# Minibinder design review: a bacterial DUF4143 domain-containing protein

Target sequence: MVPLWFWRTVQGTEVDLLVEHGGRLIAIETKFTENPDHSALKGIKALKRFYGEALFEKGYIACRTQSPFPLDKDVEALPVSHIDQYLE

Starting binder: GITLEELGREVLERILESLAGEDDPDHNLIRVKPKGNSLEFIKFFLKFMHFILESIGKLDTEEEKEEAADEIVDEVVEEFS

Backbone model:
Amino acid sequence: MVPLWFWRTVQGTEVDLLVEHGGRLIAIETKFTENPDHSALKGIKALKRFYGEALFEKGYIACRTQSPFPLDKDVEALPVSHIDQYLE
Amino acid sequence: GITLEELGREVLERILESLAGEDDPDHNLIRVKPKGNSLEFIKFFLKFMHFILESIGKLDTEEEKEEAADEIVDEVVEEFS
Repeated sequence: MVPLWFWRTVQGTEVDLLVEHGGRLIAIETKFTENPDHSALKGIKALKRFYGEALFEKGYIACRTQSPFPLDKDVEALPVSHIDQYLE
Repeated sequence: GITLEELGREVLERILESLAGEDDPDHNLIRVKPKGNSLEFIKFFLKFMHFILESIGKLDTEEEKEEAADEIVDEVVEEFS
């Protein structure tokens, strides 16, 4: 069983799901929009500041986009219709 | 009225909190304990949420949207708890 976490700060910043993989964190966010912009990185940026970038492996923003695209060097927006292809 | 994003966030949080286990407030972590395979939960949750919320977004009134959202939360929690 892979441990799953929900991450929430006292200030209310959230990351929907964290998966531990090889001692590092994979973040999965959900945005109900077709075109997430850089504001969608708010939670992941807070997560990186809290744990340090060395513990962060990869982020995924599951959204209503038509095709995958990078939001940051280690964060990718993924179409929910293709999520199976990326979460193998 | 409530936007699709706001409604989606609300439904997601209710599901995650209903499946919550032990928390670790010093690390801002809340354990999520779905029954069965965690990867299957993640895949189902993401796809189901987007598909169903799109359908809810077509409803005419806030009351219809809230009722449908409550049913979705109940269904997902029943499936994975």

All structures, gains, losses and neutral results described here are computational estimates rather than measurements.

## Round 1

With Leu16→Asn/His50→Phe in place, the binder was predicted to bind much worse, and the starting design remained the parent sequence. Leu16, in the binder's first helix, had rested against target Phe6, and His50, in its second, against target Phe32, Cys63 and Val80. The variant could not be placed reliably, leaving the cause open.

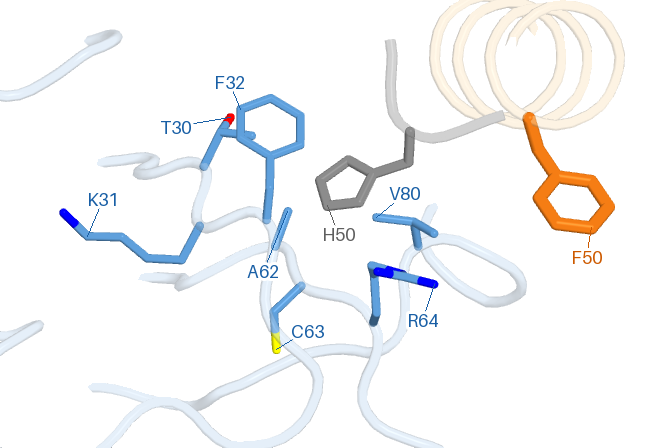
His50→Phe overlaid on the parent pose near target Phe32, Cys63 and Val80, with the old side chain gray, the new orange and target residues blue. Each close-up shows one of several predicted models, with close polar atoms joined by dashes; the text follows the consensus of the predictions, so the two can differ.

## Round 2

Predicted binding stayed about level given Arg9→Ala/Glu13→Tyr/Asp26→Glu/Lys47→Ile, so the parent sequence stood. Ala9 gave up salt bridges to target Glu14 and Asp16, while Tyr13 removed a negative charge near Glu14 and met target Phe6. Ile47 traded a bridge to target Asp84 for added packing on Val80 and Ser81, and loop position 26 remained peripheral. Gains and losses may have cancelled.

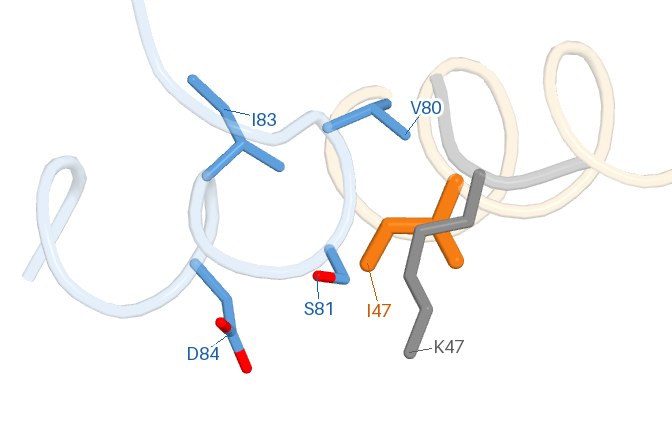
Lys47→Ile beside target Val80, Ser81, Ile83 and Asp84.

## Round 3

Our calculations indicated that Arg31→Ile/Pro34→Trp/Leu46→Ile/His50→Asp disfavored complex formation, and the set was dropped. Binder Arg31 and Pro34 had covered target Pro3, Trp5 and Leu4, and Leu46 had touched target Thr30 and Ala62. Asp50 may have suited its largely nonpolar site poorly, but no dependable pose emerged to show this.

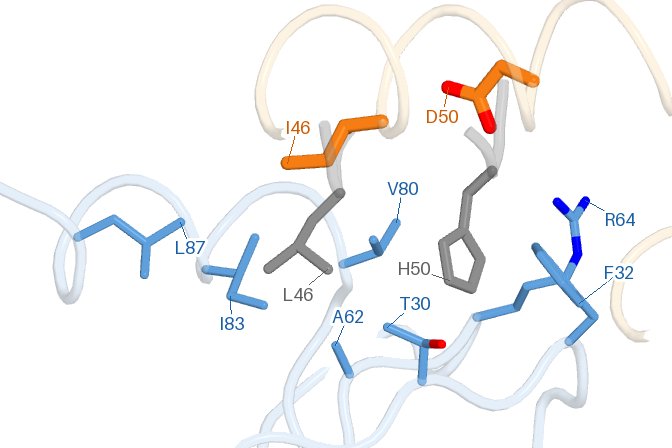
Leu46→Ile/His50→Asp near target Thr30, Phe32, Ala62 and Val80.

## Round 4

What Leu16→Asn/Asn28→Glu/Ile30→Lys did to predicted binding was weaken it sharply, and the parent sequence was kept. Binder residues 28 and 30 had formed backbone hydrogen bonds with target Arg8 and Phe6. The variant's placement was uncertain, though suspicion fell on Asn16, shared with round 1.

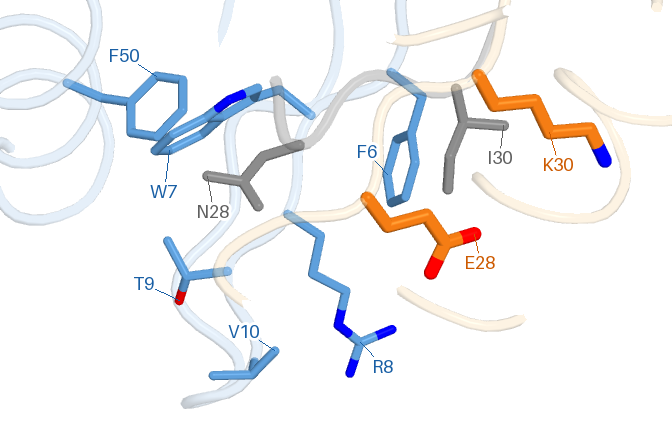
Asn28→Glu/Ile30→Lys along target Phe6, Trp7, Arg8 and Thr9.

## Round 5

With Glu13→Arg/Ile30→Val/His50→Phe, the modelled binder bound better and became the parent sequence. Arg13, in the first helix, turned a like-charge pairing with target Glu14 into a salt bridge, while Val30 preserved the strand contacts. Phe50 kept histidine's partners and added target Lys31, Ala62 and Arg64, plausibly filling that site more completely. The credit could not be divided among them.

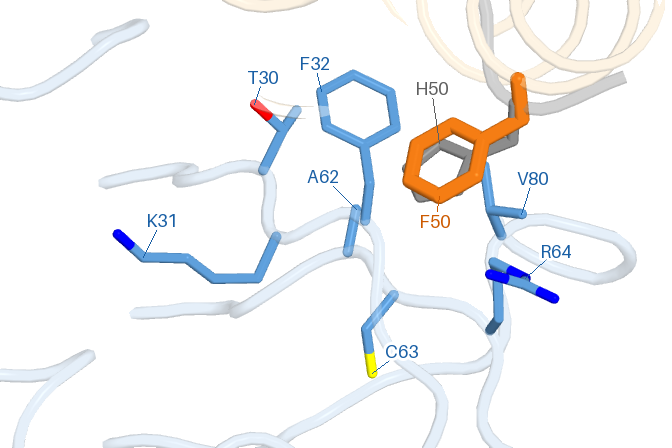
His50→Phe among target Lys31, Phe32, Ala62, Cys63, Arg64 and Val80.

## Round 6

Predicted binding fell steeply given Glu5→Leu/Leu12→Gln/Ile42→Glu/Phe50→Arg, and the variant was discarded. Binder Glu5 had hydrogen-bonded to the target Phe32 backbone, Leu12 had touched target Asp16, and Ile42 had nestled against target Leu4, Leu17 and Leu87. No credible complex was obtained; charges at the hydrophobic positions 42 and 50 were a likely burden.

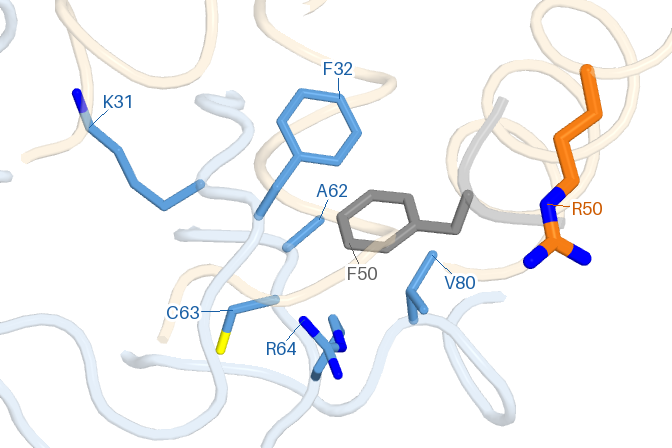
Phe50→Arg overlaid on the parent pose near target Phe32, Arg64 and Val80.

## Round 7

Our calculations indicated that Arg13→Ile/Glu17→Asp/Lys47→Arg disfavored binding, leaving the parent sequence unchanged. Asp17 and Arg47 maintained the salt bridges to target Arg8 and Asp84, and Arg47 reached the target Ser81 backbone. Ile13, however, could only lean against target Glu14, and that lost charge pair seemed the likeliest cost.

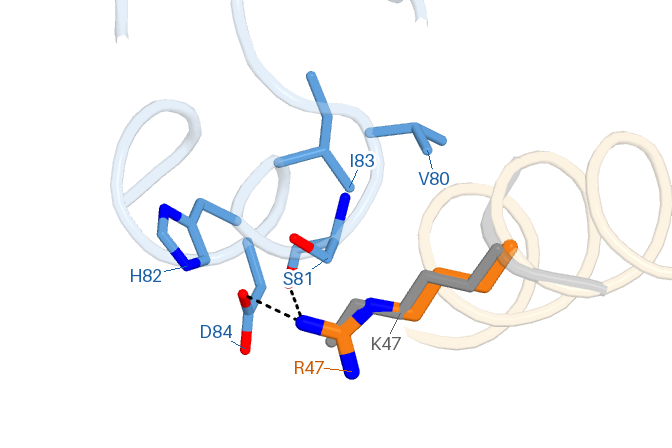
Lys47→Arg beside target Ser81, Ile83 and Asp84.

## Round 8

The predicted effect of Glu17→Tyr/Arg31→Glu/Phe41→Gly/Leu53→Met was to weaken binding severely, so none was retained. The replaced side chains had engaged target Arg8, Pro3 and Trp5, Leu4, and Phe32, respectively. Tyrosine cannot form a salt bridge, and glycine removes packing and can loosen a helix, but without a trustworthy pose these explanations remained conjecture.

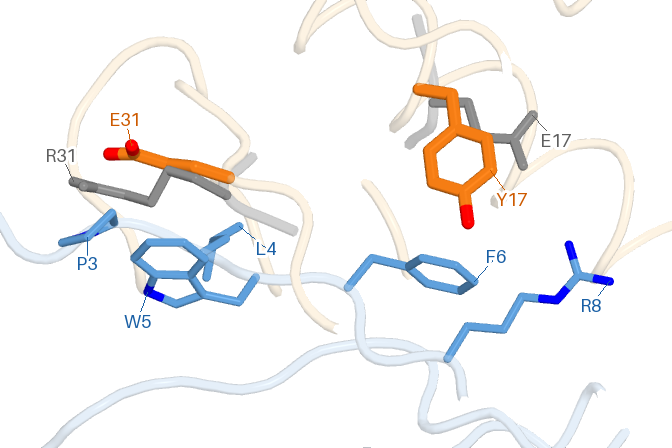
Glu17→Tyr/Arg31→Glu near target Pro3, Trp5 and Arg8.

## Round 9

With Glu17→Asp/Val30→Lys in place, the binder was expected to bind better, and both substitutions were carried forward. Asp17 still paired with target Arg8, and Lys30 kept the backbone bond and packing with target Phe6. Binder Ala20 newly touched that ring, but the contacts otherwise did little to explain the gain.

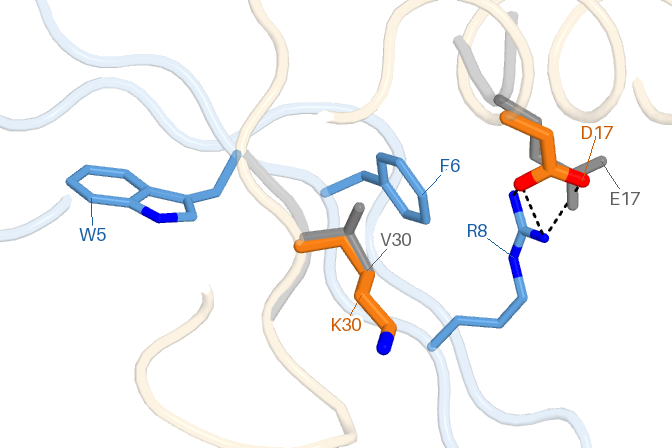
Glu17→Asp/Val30→Lys beside target Trp5, Phe6 and Arg8.

## Round 10

Computed binding dropped given Leu12→Ile/Arg13→Phe, and the parent sequence stood. Ile12 gained contact with target Phe32, and Phe13 lay against target Phe6 and Arg8. However, the salt bridges from binder positions 13 and 17 to target Glu14 and Arg8 both disappeared. As in round 7, hydrophobic contact appeared a poor exchange for Arg13's charge.

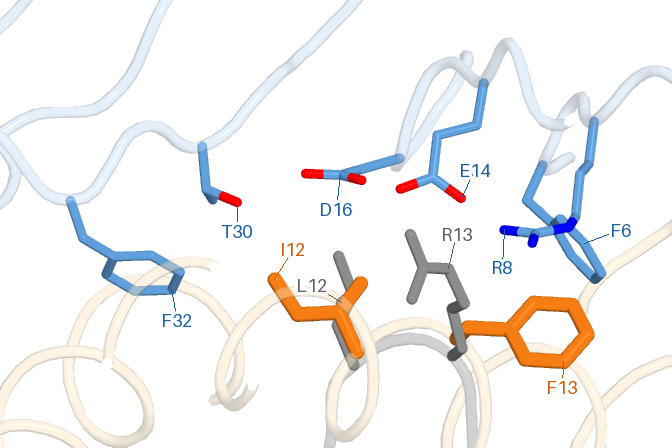
Leu12→Ile/Arg13→Phe near target Phe6, Arg8, Glu14 and Phe32.

## Round 11

Our calculations indicated that Leu16→Phe/Phe50→Leu/Glu54→Leu strongly disfavored complex formation, and the set was dropped. It put a bulkier residue where the binder had met target Phe6, removed the ring beside target Phe32, and eliminated the acid paired with target Arg64. The pose was too uncertain to separate these effects.

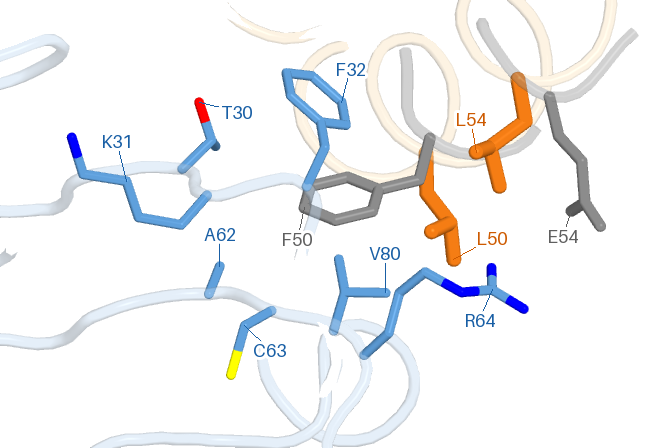
Phe50→Leu/Glu54→Leu near target Phe32, Arg64 and Val80.

## Round 12

What Asp17→Asn/Arg31→Ile/Leu46→Phe/Phe50→Ser did to modelled binding was weaken it greatly, so the parent sequence was kept. Neutral Asn17 lost the bridge to target Arg8, Ile31 lost target Pro3, and little Ser50 only grazed the site phenylalanine had filled. Phe46 spread across target Leu17, Ile28, Thr30, Val80 and Ile83, but apparently could not compensate.

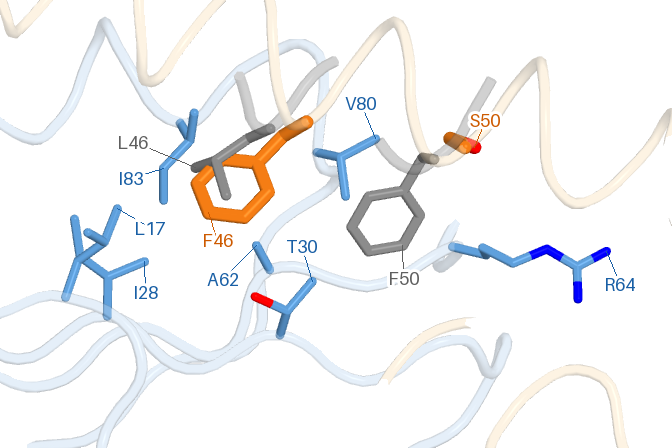
Leu46→Phe/Phe50→Ser near target Leu17, Ile28, Arg64 and Val80.

## Round 13

With Arg9→Lys/Asn28→Glu/Gly57→Glu/Ala69→Gly, the binder was predicted to bind better and became the parent sequence. Lys9 lost target Glu14 but kept Asp16 and added a hydrogen bond to Thr30. Loop residue Glu28 retained the backbone bond to target Arg8, Glu57 formed a new salt bridge from the second helix to target Arg64, and Gly69 made no lasting contact. The new polar interactions may have helped, though no substitution was isolated.

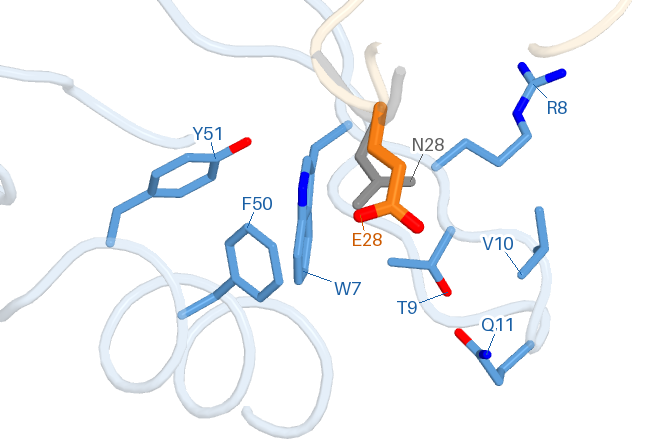
Asn28→Glu beside target Trp7, Arg8 and Thr9.

## Round 14

Predicted binding rose given Val11→Met/Ser38→Pro, and both were carried forward. Position 11 stayed off the interface. Pro38 exchanged a hydrogen bond to the target Val2 backbone for packing on target Met1 and Leu4. Proline often suits the beginning of a helix, so it may also have steadied the binder's second helix.

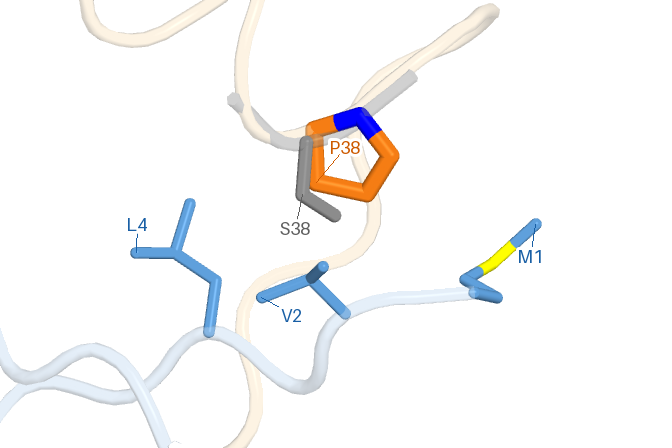
Ser38→Pro beside target Met1, Val2 and Leu4.

## Round 15

Our calculations indicated that Leu16→Asn/Glu22→Pro/Ile52→Val strongly disfavored binding, and the variant was discarded. Asn16 still touched target Phe6 and hydrogen-bonded to the target Asp16 backbone, but lost target Leu17. Binder positions 22 and 52 lay off the interface, although they could have affected the fold. Together with rounds 1, 4 and 11, this suggested that position 16 needed leucine's shape and hydrophobicity.

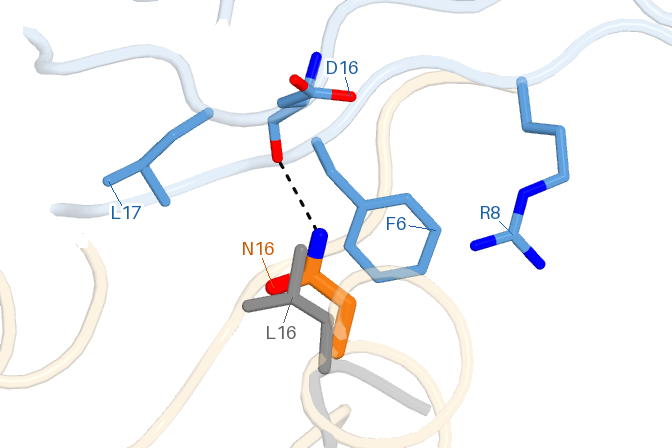
Leu16→Asn near target Phe6, Asp16 and Leu17.

## Round 16

The computed effect of Leu12→Ile/Glu62→Asp was to strengthen binding, giving a new parent sequence. Ile12 shifted from charged target Asp16 to Thr30 and Phe32, plausibly better partners for a hydrocarbon side chain. Binder Asp62, in the third helix, made no steady contact. The result also pointed to Phe13 as the more probable liability in round 10.

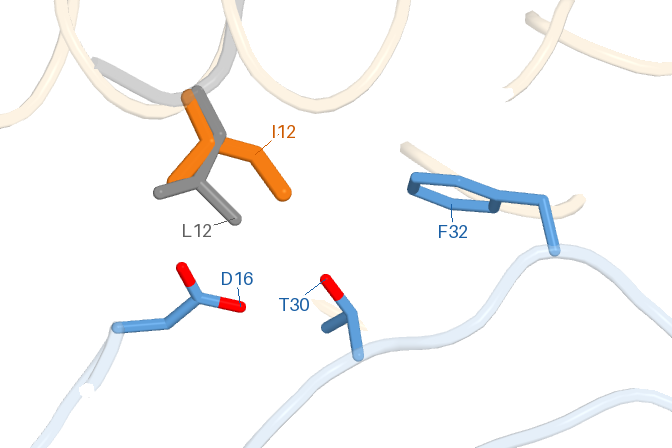
Leu12→Ile among target Asp16, Thr30 and Phe32.

## Round 17

With Asp26→Gly/Glu28→Gln in place, the binder was expected to bind about the same, and the parent sequence stood. These loop substitutions removed hydrogen bonds to target Tyr51 and Val10, while Gln28 picked up target Phe50. The backbone bond to target Arg8 survived, suggesting that it mattered more than either acidic side chain.

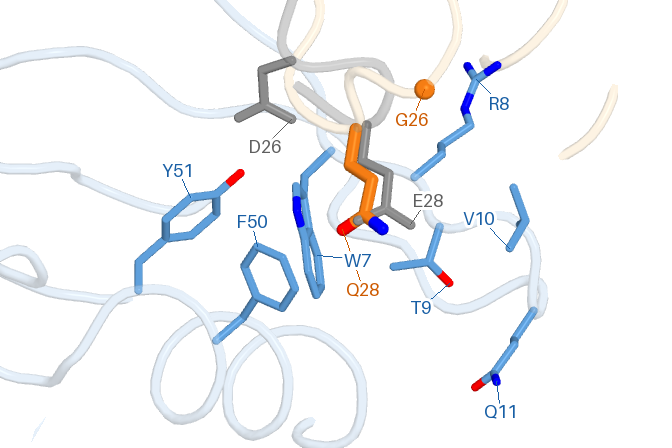
Asp26→Gly/Glu28→Gln near target Arg8, Val10, Phe50 and Tyr51.

## Round 18

Modelled binding dropped sharply given Leu4→Lys/Gly8→Arg/Lys9→Phe, and none was adopted. Phe9 abandoned the salt bridges to target Asp16 and Glu29 and the hydrogen bonds to Thr30. Arg8 of the binder took over some of these but sat near target Lys31, while binder Lys4 approached target Arg64. Repulsion, along with Ile12's lost packing, may have outweighed the replacement contacts.

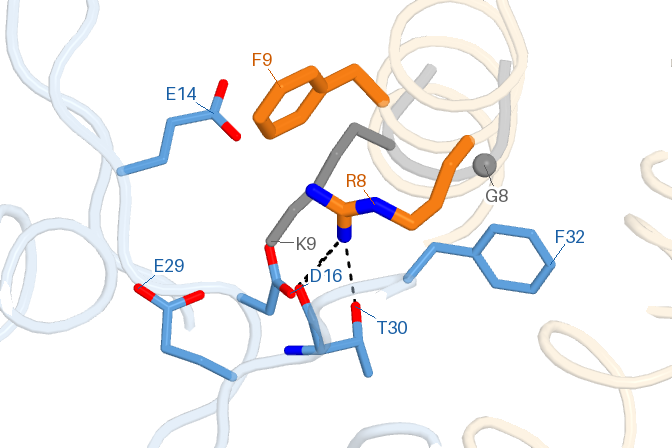
Gly8→Arg/Lys9→Phe near target Glu14, Asp16, Glu29 and Thr30.

## Final design

The best design came from round 16 and combined the changes kept in rounds 5, 9, 13, 14 and 16. It was predicted to bind far better than the starting binder, with a confidently modelled interface.

Final sequence: GITLEELGKEMIRRILDSLAGEDDPDHELKRVKPKGNPLEFIKFFLKFMFFILESIEKLDTDEEKEEAGDEIVDEVVEEFS

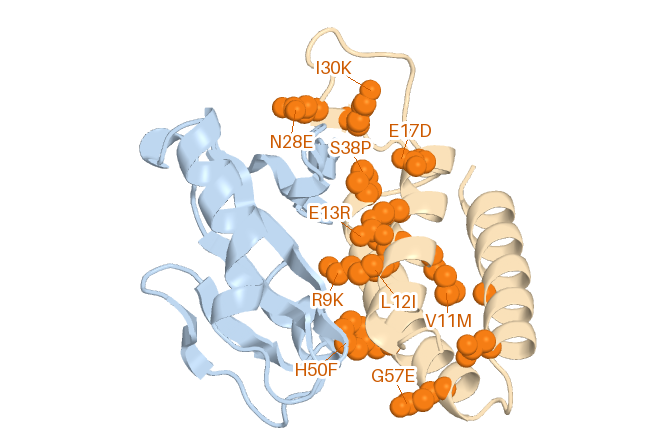
The final complex, with the target pale blue, the binder pale orange and side chains differing from the start as orange spheres.

## What the target wants

The predictions favored backbone pairing of binder residues 28, 30 and 32 with target Arg8, Phe6 and Leu4, with some side-chain freedom at 28 and 30. Around that strand, they favored hydrophobic packing: binder Leu16 on target Phe6 and Leu17, Ile12 on Thr30 and Phe32, and Pro38, Phe41 and Ile42 on Leu4. Binder Phe50 made the broadest contact, in the site lined by target Phe32, Ala62, Cys63 and Val80.

Complementary charges completed the preferred interface: binder Lys9 facing target Asp16 and Glu29, Arg13 facing Glu14, Asp17 facing Arg8, Lys47 facing Asp84, and Glu5 and Glu57 facing Lys31 and Arg64. Losing the charges at 9 and 47 was tolerated once, alongside other changes.

The predictions argued against replacing binder Leu16 or Phe50, exchanging Arg13 for a hydrophobic residue, removing the acid at 17, or adding positive charge near target Lys31 and Arg64. Because substitutions were always made in groups, each of these preferences remained an inference.